# Reshaping a nanobody against a Bacteroidia zinc-binding protein

The target is a zinc-binding protein from Bacteroidia, or possibly one domain of it. The site lies mostly toward its C-terminal end and combines helices, strands and loops.

Target sequence: MEAKLSGCDKKSVKVVFACSGTADVGELSDLVARKLQKKMKVQMKCLASVGAGVPEMIDSIRGAKILVIDGCSKDCGKLILCKNEISDFTHLRLTELGYTKGATLADAHNVDAVYEVASALL

Starting nanobody: QVQLQESGGGLVQAGGSLRLSCAASGSTSSITLLGWYRQAPGKLRELVAAILLGGTLVYADSVKGRFTISRDNAKNTVYLQMNSLKAEDTAVYYCNARTRRGGRVVPYWGQGTQVTVSS

Computed backbone of the complex, before any changes:
Amino acid sequence: MEAKLSGCDKKSVKVVFACSGTADVGELSDLVARKLQKKMKVQMKCLASVGAGVPEMIDSIRGAKILVIDGCSKDCGKLILCKNEISDFTHLRLTELGYTKGATLADAHNVDAVYEVASALL
Amino acid sequence: QVQLQESGGGLVQAGGSLRLSCAASGSTSSITLLGWYRQAPGKLRELVAAILLGGTLVYADSVKGRFTISRDNAKNTVYLQMNSLKAEDTAVYYCNARTRRGGRVVPYWGQGTQVTVSS
């Protein structure tokens, strides 16, 4: 089938963005987003494309069910979406789950723990 | 070293309401998340609602608008108000606390309380 996902299903496309920053909590956000894509019908999309204002990317996520995972209070993922006039999304900040920037293991245990919360938000 | 005790479960007709309570005791100052999970027979345990650090509230999509999580910090107690109950809400409901322990976040669980919604 060559057609893009169209409105024929009428179901929301599910999208996840991760801040994927260089800090440990950014790495954790990235790994969780990748697990969501692997285990659920969720597409992890490129946050950098939104940040660059790529029209095709911004149009493709309009109307989707969006989860944005930020590692810390800088909220880069949230800010990028907001600056591109996308305000209808769920936001999860990992430090609010008890992870400390600079003192967080980006391991399977923590990925699974965050996944349990993140999957419920999609 | 966190102990959790649930109460408030029971049998209720569809469309009815229940209020669950969970009292936390022990080393409660390290708690970073308090919340509720549920597990129906043959299904995986799933998050229902949680209160994060800073007071941010999280709800599963399936319960948004019907369930409300709240807490009484003086009593170290979290509540789940469940309205407009449906048969699909039938499950054992578990209180969950998460605590920071080094570079990881470690869960503690209550024993669970049964909620049964009859049609």
């Amino acid at each position: 089938m060559e057609a893009k996902l169209s409105g024929c299903d009428k179901k929301s496309v599910k999208v996840v963005f991760a801040c994927s920053g260089t800090a440990d909590v950014g790495e954790l956000s990235d790994l969780v987003a990748r697990k969501l894509q692997k285990k659920m019908k969720v597409q992890m999309k490129c946050l950098a494309s939104v940040g660059a204002g790529v029209p095709e990317m911004i149009d493709s996520i309009r109307g989707a069910k969006i989860l944005v995972i930020d590692g810390c209070s800088k909220d880069c993922g949230k800010l990028i979406l907001c600056k591109n006039e996308i305000s209808d999304f769920t936001h999860l900040r990992l430090t609010e789950l008890g992870y400390t920037k600079g003192a967080t293991l980006a391991d399977a245990h923590n990925v699974d723990a965050v996944y349990e919360v993140a999957s419920a938000l999609l | 070293q966190v102990q959790l005790q649930e109460s408030g479960g029971g049998l209720v007709q569809a469309g009815g309401s229940l209020r669950l309570s969970c009292a936390a005791s022990g080393s409660t100052s390290s708690i970073t998340l308090l919340g509720w999970y549920r597990q129906a027979p043959g299904k995986l345990r799933e998050l229902v609602a949680a209160i994060l650090l800073g007071g941010t509230l999280v709800y599963a999509d399936s319960v948004k608008g019907r369930f409300t999580i709240s807490r009484d910090n003086a009593k170290n107690t979290v509540y789940l108000q469940m309205n407009s109950l449906k048969a699909e809400d039938t499950a054992v409901y578990y209180c969950n606390a998460r605590t920071r322990r080094g570079g990881r976040v470690v869960p503690y669980w209550g024993q669970g309380t049964q909620v049964t919604v009859s049609s």

All structures and binding outcomes here are computer predictions, not measurements. Residues are numbered sequentially along each chain, not by an antibody scheme. Each step changes the nanobody and compares it with the parent, the best design so far. Residues belong to the nanobody unless marked as the target's.

## 1. Does predicted binding survive T56R intact?

Yes, and it improves. In CDR2, T56 hydrogen-bonds to target E96. Arginine makes this a salt bridge and also reaches the backbone of target H91. Its length and positive charge probably suit this acidic spot. T56R is carried forward.

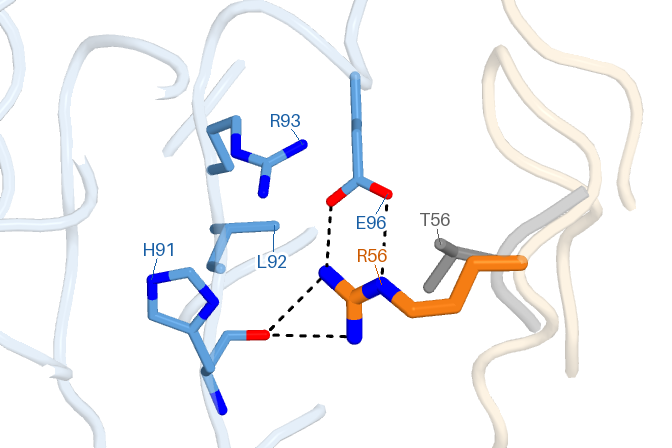
T56R near target H91, L92, R93 and E96, with the old side chain gray, the new one orange and the target's residues blue. Here and below, any dashes link polar atoms that lie close in one sampled model; the text goes by what most predictions agree on, which may be fewer bonds.

## 2. Is L53T likely to strengthen binding?

No, it is probably neutral, and the parent stays. Like leucine, threonine at this CDR2 position rests against target E96 and bonds to it backbone to backbone. It adds a hydrogen bond to that backbone, and L33 settles against target L97, but T32 loses its bond to the same L97. These shifts may cancel out.

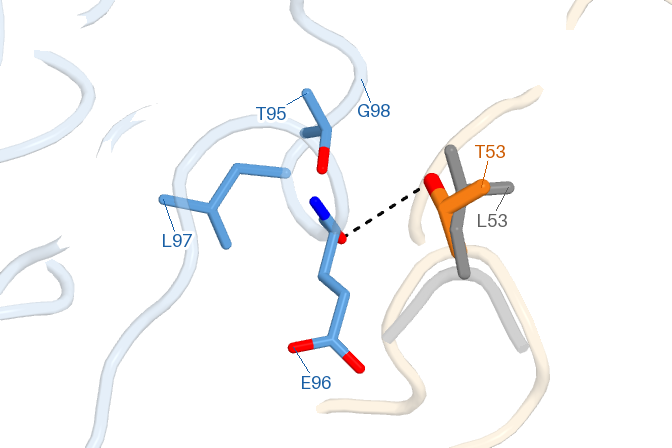
L53T beside target T95, E96, L97 and G98.

## 3. Is L52N + R100L bad news for predicted binding?

Yes, it suffers, so the parent stays. In CDR2, asparagine gains a hydrogen bond to the backbone of target E96 but gives up leucine's hydrophobic contact with target L97. Neighboring L53 also loses hold of target E96. In CDR3, L100 meets target Y99, where arginine only grazed the loop. The CDR2 disturbance is a plausible cause, though neither change is tested alone.

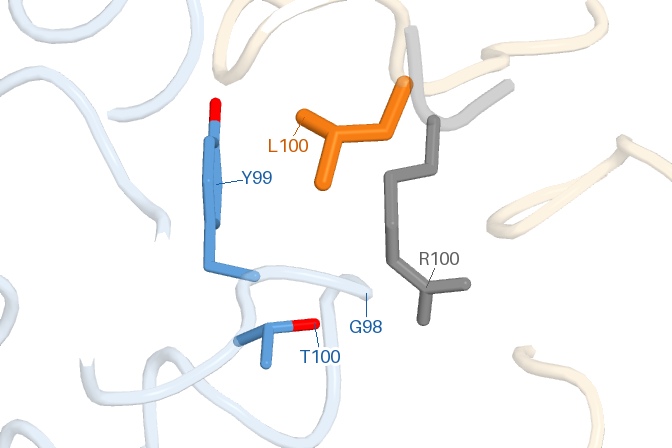
R100L beside target G98, Y99 and T100.

## 4. Does predicted binding survive T32N + L52M + R56K intact?

No, it weakens, and the changes are dropped. M52 keeps leucine's contacts with target E96 and L97, and K56 keeps arginine's with target H91 and E96. In CDR1, N32 still touches target G98 but loses threonine's hydrogen bond to the backbone of target L97. That bond also vanishes in step 2 without net cost, so the contacts do not fully explain the decline.

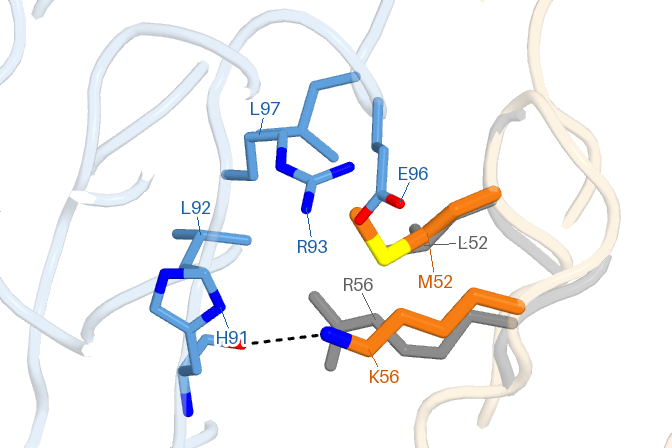
R56K and L52M near target H91, L92, R93, E96 and L97.

## 5. Is L33R + L52H + Y59A likely to strengthen binding?

No, it probably weakens it greatly, and the model finds no reliable way to seat the variant. In the parent, which stays, L52 lies against target E96 and L97, while L33 and Y59 only brush target L97 and L121, respectively. Placing charged and polar groups near target L97 may be costly, but the blame cannot be divided.

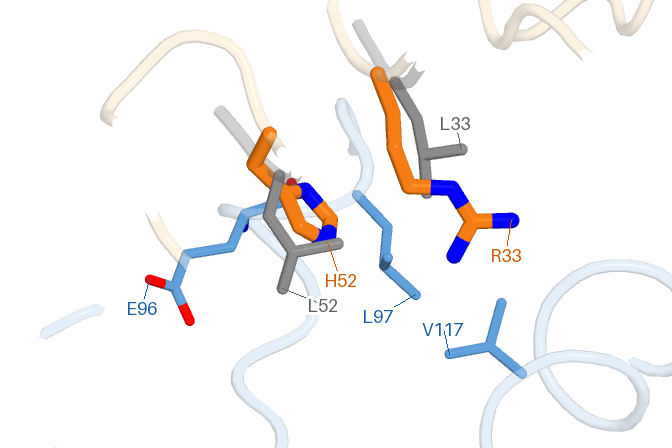
L52H and L33R, laid onto the parent's pose, near target E96, L97 and V117.

## 6. Is L53T + P107Q bad news for predicted binding?

No, it is neutral news, and the parent stays. T53 repeats its contacts from step 2. In CDR3, P107 hardly reaches target H109, whereas glutamine hydrogen-bonds to target E116. Since L53T alone is also neutral, this new bond seems to add little.

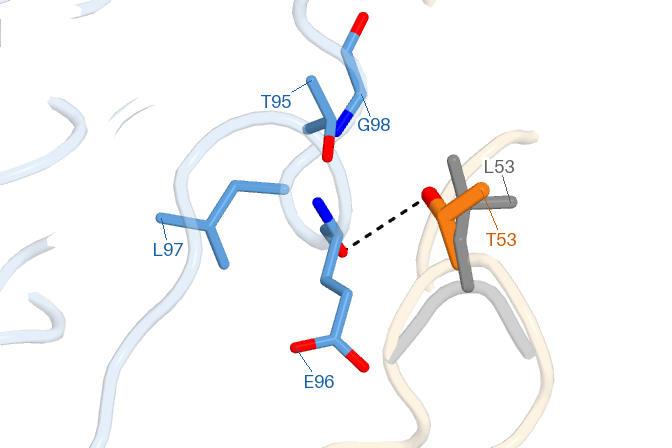
L53T next to target T95, E96, L97 and G98.

## 7. Does predicted binding survive R56S + R98Q + R100I intact?

Yes, and it improves. S56 keeps only a hydrogen bond to target E96. In CDR3, Q98 has no stable contact, giving up arginine's salt bridge to target E116 and bond to the backbone of target A113.

In return, I100 nestles against target G98 and Y99, framework Y37 meets target E116, and framework D61 bonds backbone to backbone with target A120. Better packing may outweigh the lost charge pairs, though no single change can take the credit. This variant becomes the parent.

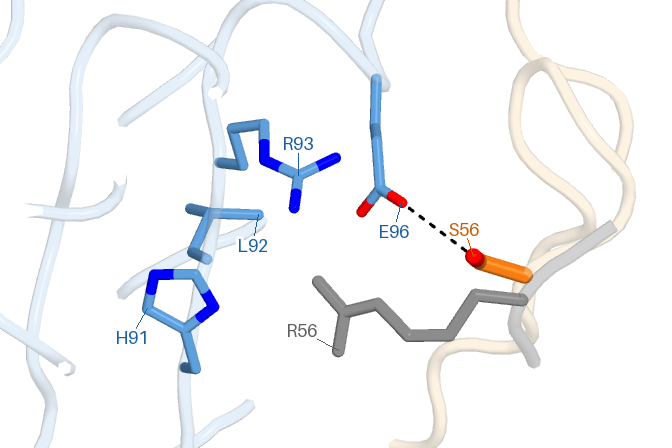
R56S near target H91, L92, R93 and E96.

## 8. Is T32I likely to strengthen binding?

No, it probably weakens it drastically, leaving no dependable bound arrangement. T32 sits against target G98 and hydrogen-bonds to the backbone of target L97. Isoleucine is bulkier and has no hydroxyl. Because the bond can be lost without net harm, crowding may matter as much as polarity. The parent stays.

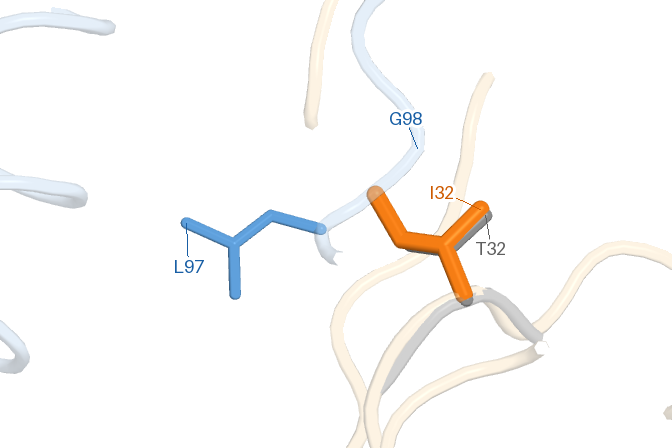
T32I, laid onto the parent's pose, beside target L97 and G98.

## 9. Is T32Q + G102W + R104T bad news for predicted binding?

Yes, it suffers badly, and the model cannot place the variant with confidence. Glutamine lengthens the side chain facing target G98. In CDR3, tryptophan replaces a flexible glycine that skims target L105, and threonine cannot reproduce the salt bridge from R104 to target D107. Any of these could be responsible, and none is kept.

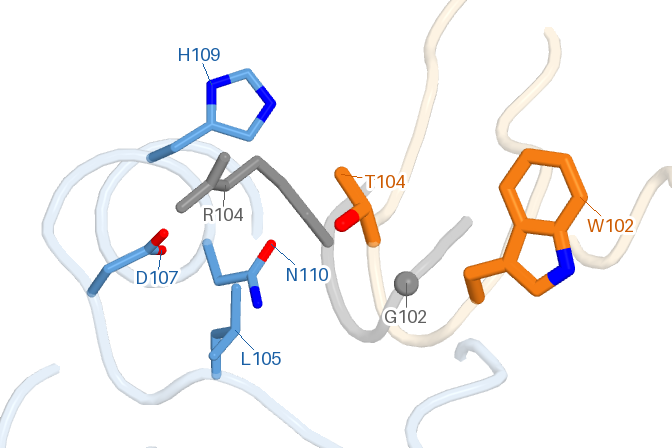
R104T and G102W, laid onto the parent's pose, near target L105, D107, H109 and N110.

## 10. Does predicted binding survive L53I intact?

Yes, intact, though with no clear gain, so the parent stays. Isoleucine preserves both the packing and the backbone bond with target E96. V105 loses its hydrogen bond to target H109 at no evident cost. Leucine, threonine and isoleucine fare alike, suggesting that the main chain matters most at position 53.

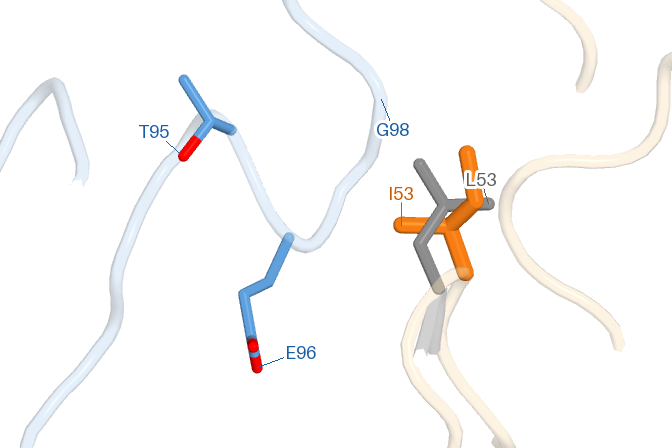
L53I beside target T95, E96 and G98.

## 11. Is V58I + Y59L + G103Y likely to strengthen binding?

No, it probably weakens it sharply, and the changes are dropped. In CDR2, I58 touches target L121 as valine does, and position 59 stays marginal. In CDR3, Y103 keeps glycine's backbone bonds to target L105 and N110 and adds packing against target A103, T104 and L105. However, L53 loses its grip on target E96. Added bulk may shift the nanobody, gaining contact in one loop at another's expense.

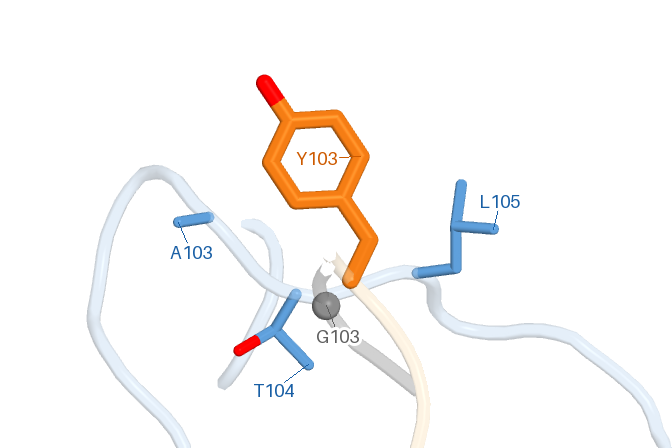
G103Y beside target A103, T104 and L105.

## 12. Is L53P bad news for predicted binding?

Yes, it suffers, and the parent stays. Proline touches target E96 and L97, but the backbone bond to that E96 disappears. T32 also loses target L97 and G98, and L52 slips off target E96. Proline has no backbone NH and restricts the loop's shape, which may explain why it differs from threonine and isoleucine here.

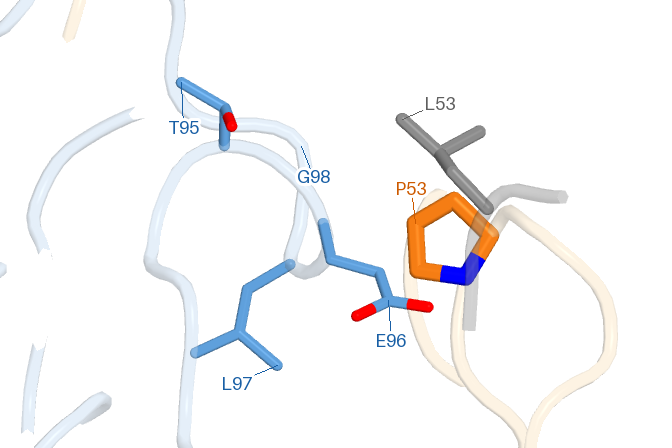
L53P beside target T95, E96, L97 and G98.

## 13. Does predicted binding survive R104Y intact?

No, it weakens, so arginine stays. Tyrosine still lies against target L105 and H109, and it touches and hydrogen-bonds to target D107. What it cannot supply is the salt bridge to that aspartate. This single change suggests that positive charge is worth more here than an aromatic ring.

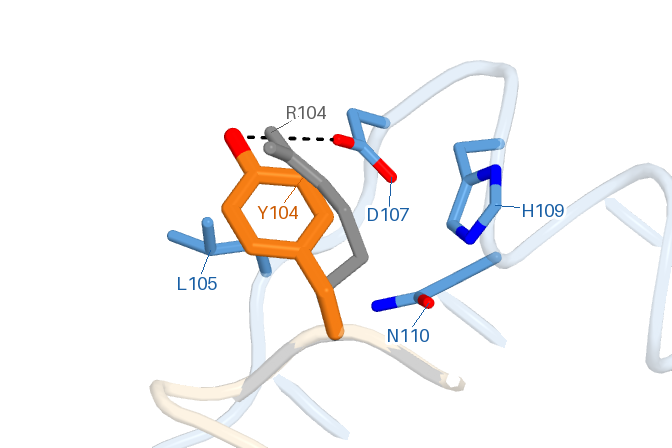
R104Y near target L105, D107, H109 and N110.

## 14. Is S56R + P107Q likely to strengthen binding?

Yes, likely, and this variant becomes the parent. Arginine replaces serine's hydrogen bond to target E96 with a salt bridge and again reaches the backbone of target H91. Q107 only grazes target A113, much as proline grazed target H109. Steps 1 and 6 point to R56 as the likelier contributor, although this step does not separate the changes.

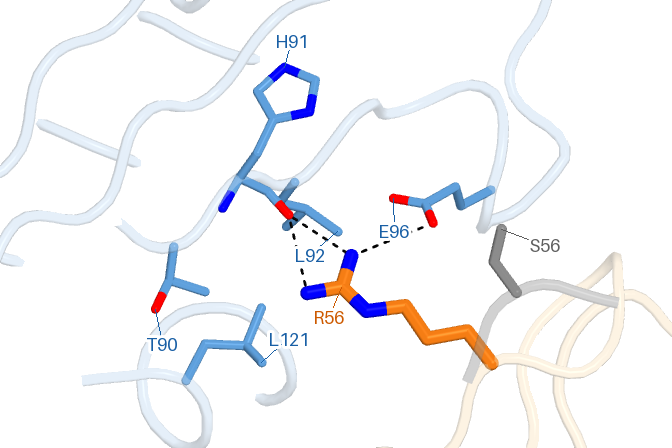
S56R near target T90, H91, L92, E96 and L121.

## 15. Is T32Y + G102V + V105N bad news for predicted binding?

Yes, it suffers heavily, and the parent stays. Y32 lies against target L97 and G98 without threonine's hydrogen bond. V102, like glycine, hardly meets target L105. In CDR3, N105 keeps valine's contacts with target N110 and A113 but trades packing against target H109 for a hydrogen bond. Bulk at position 32 is a suspect, given step 8, but the contacts alone do not explain so large a drop.

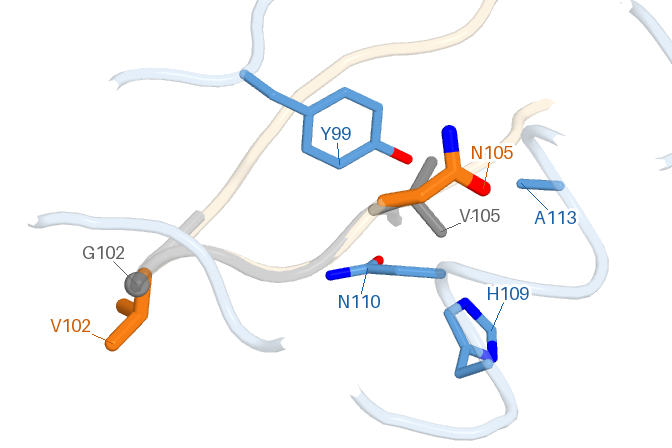
V105N and G102V near target Y99, H109, N110 and A113.

## The resulting design

The best design comes from step 14 and carries T56R + R98Q + R100I + P107Q. Its predicted binding is far better than the starting nanobody's, and its interface is modelled with confidence.

Final sequence: QVQLQESGGGLVQAGGSLRLSCAASGSTSSITLLGWYRQAPGKLRELVAAILLGGRLVYADSVKGRFTISRDNAKNTVYLQMNSLKAEDTAVYYCNAQTIRGGRVVQYWGQGTQVTVSS

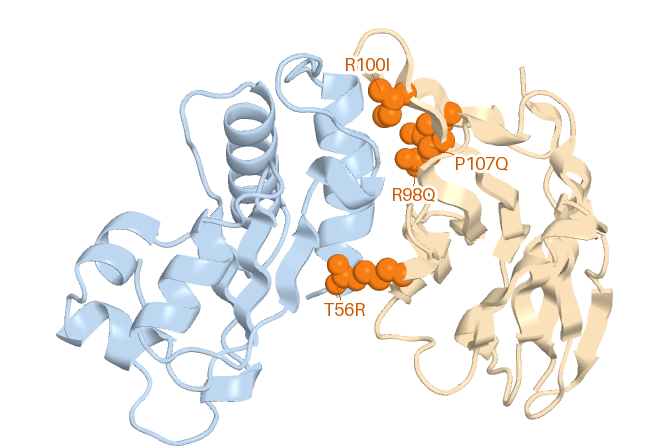
The final complex, with the target pale blue, the binder pale orange and side chains that differ from the start as orange spheres.

## What this target wants

The predictions favor arginine at 56, reaching target E96 and H91, and at 104, pairing with target D107. Not every charge pair is needed: the one from R98 to target E116 is dispensable in the combination tried.

Around target E96 to G98, they favor a small threonine at 32, leucine at 52, and a residue at 53 that preserves the backbone bond, such as leucine, isoleucine or threonine.

The favored design also places hydrophobic I100 against target G98 and Y99, and V105 against target H109 and A113, while G103 bonds through its backbone to target L105 and N110. Y37, L47 and V58 cover the target helix from E116 to L121. These positions are not tested singly, so their roles are less certain.

The predictions argue against larger residues at 32, proline at 53 and loss of the charge at 104. More tentatively, they discourage polar residues at 52 and bulky replacements for G102 and G103. Extra contacts appear to be of little use when they come at the cost of the hold on target E96.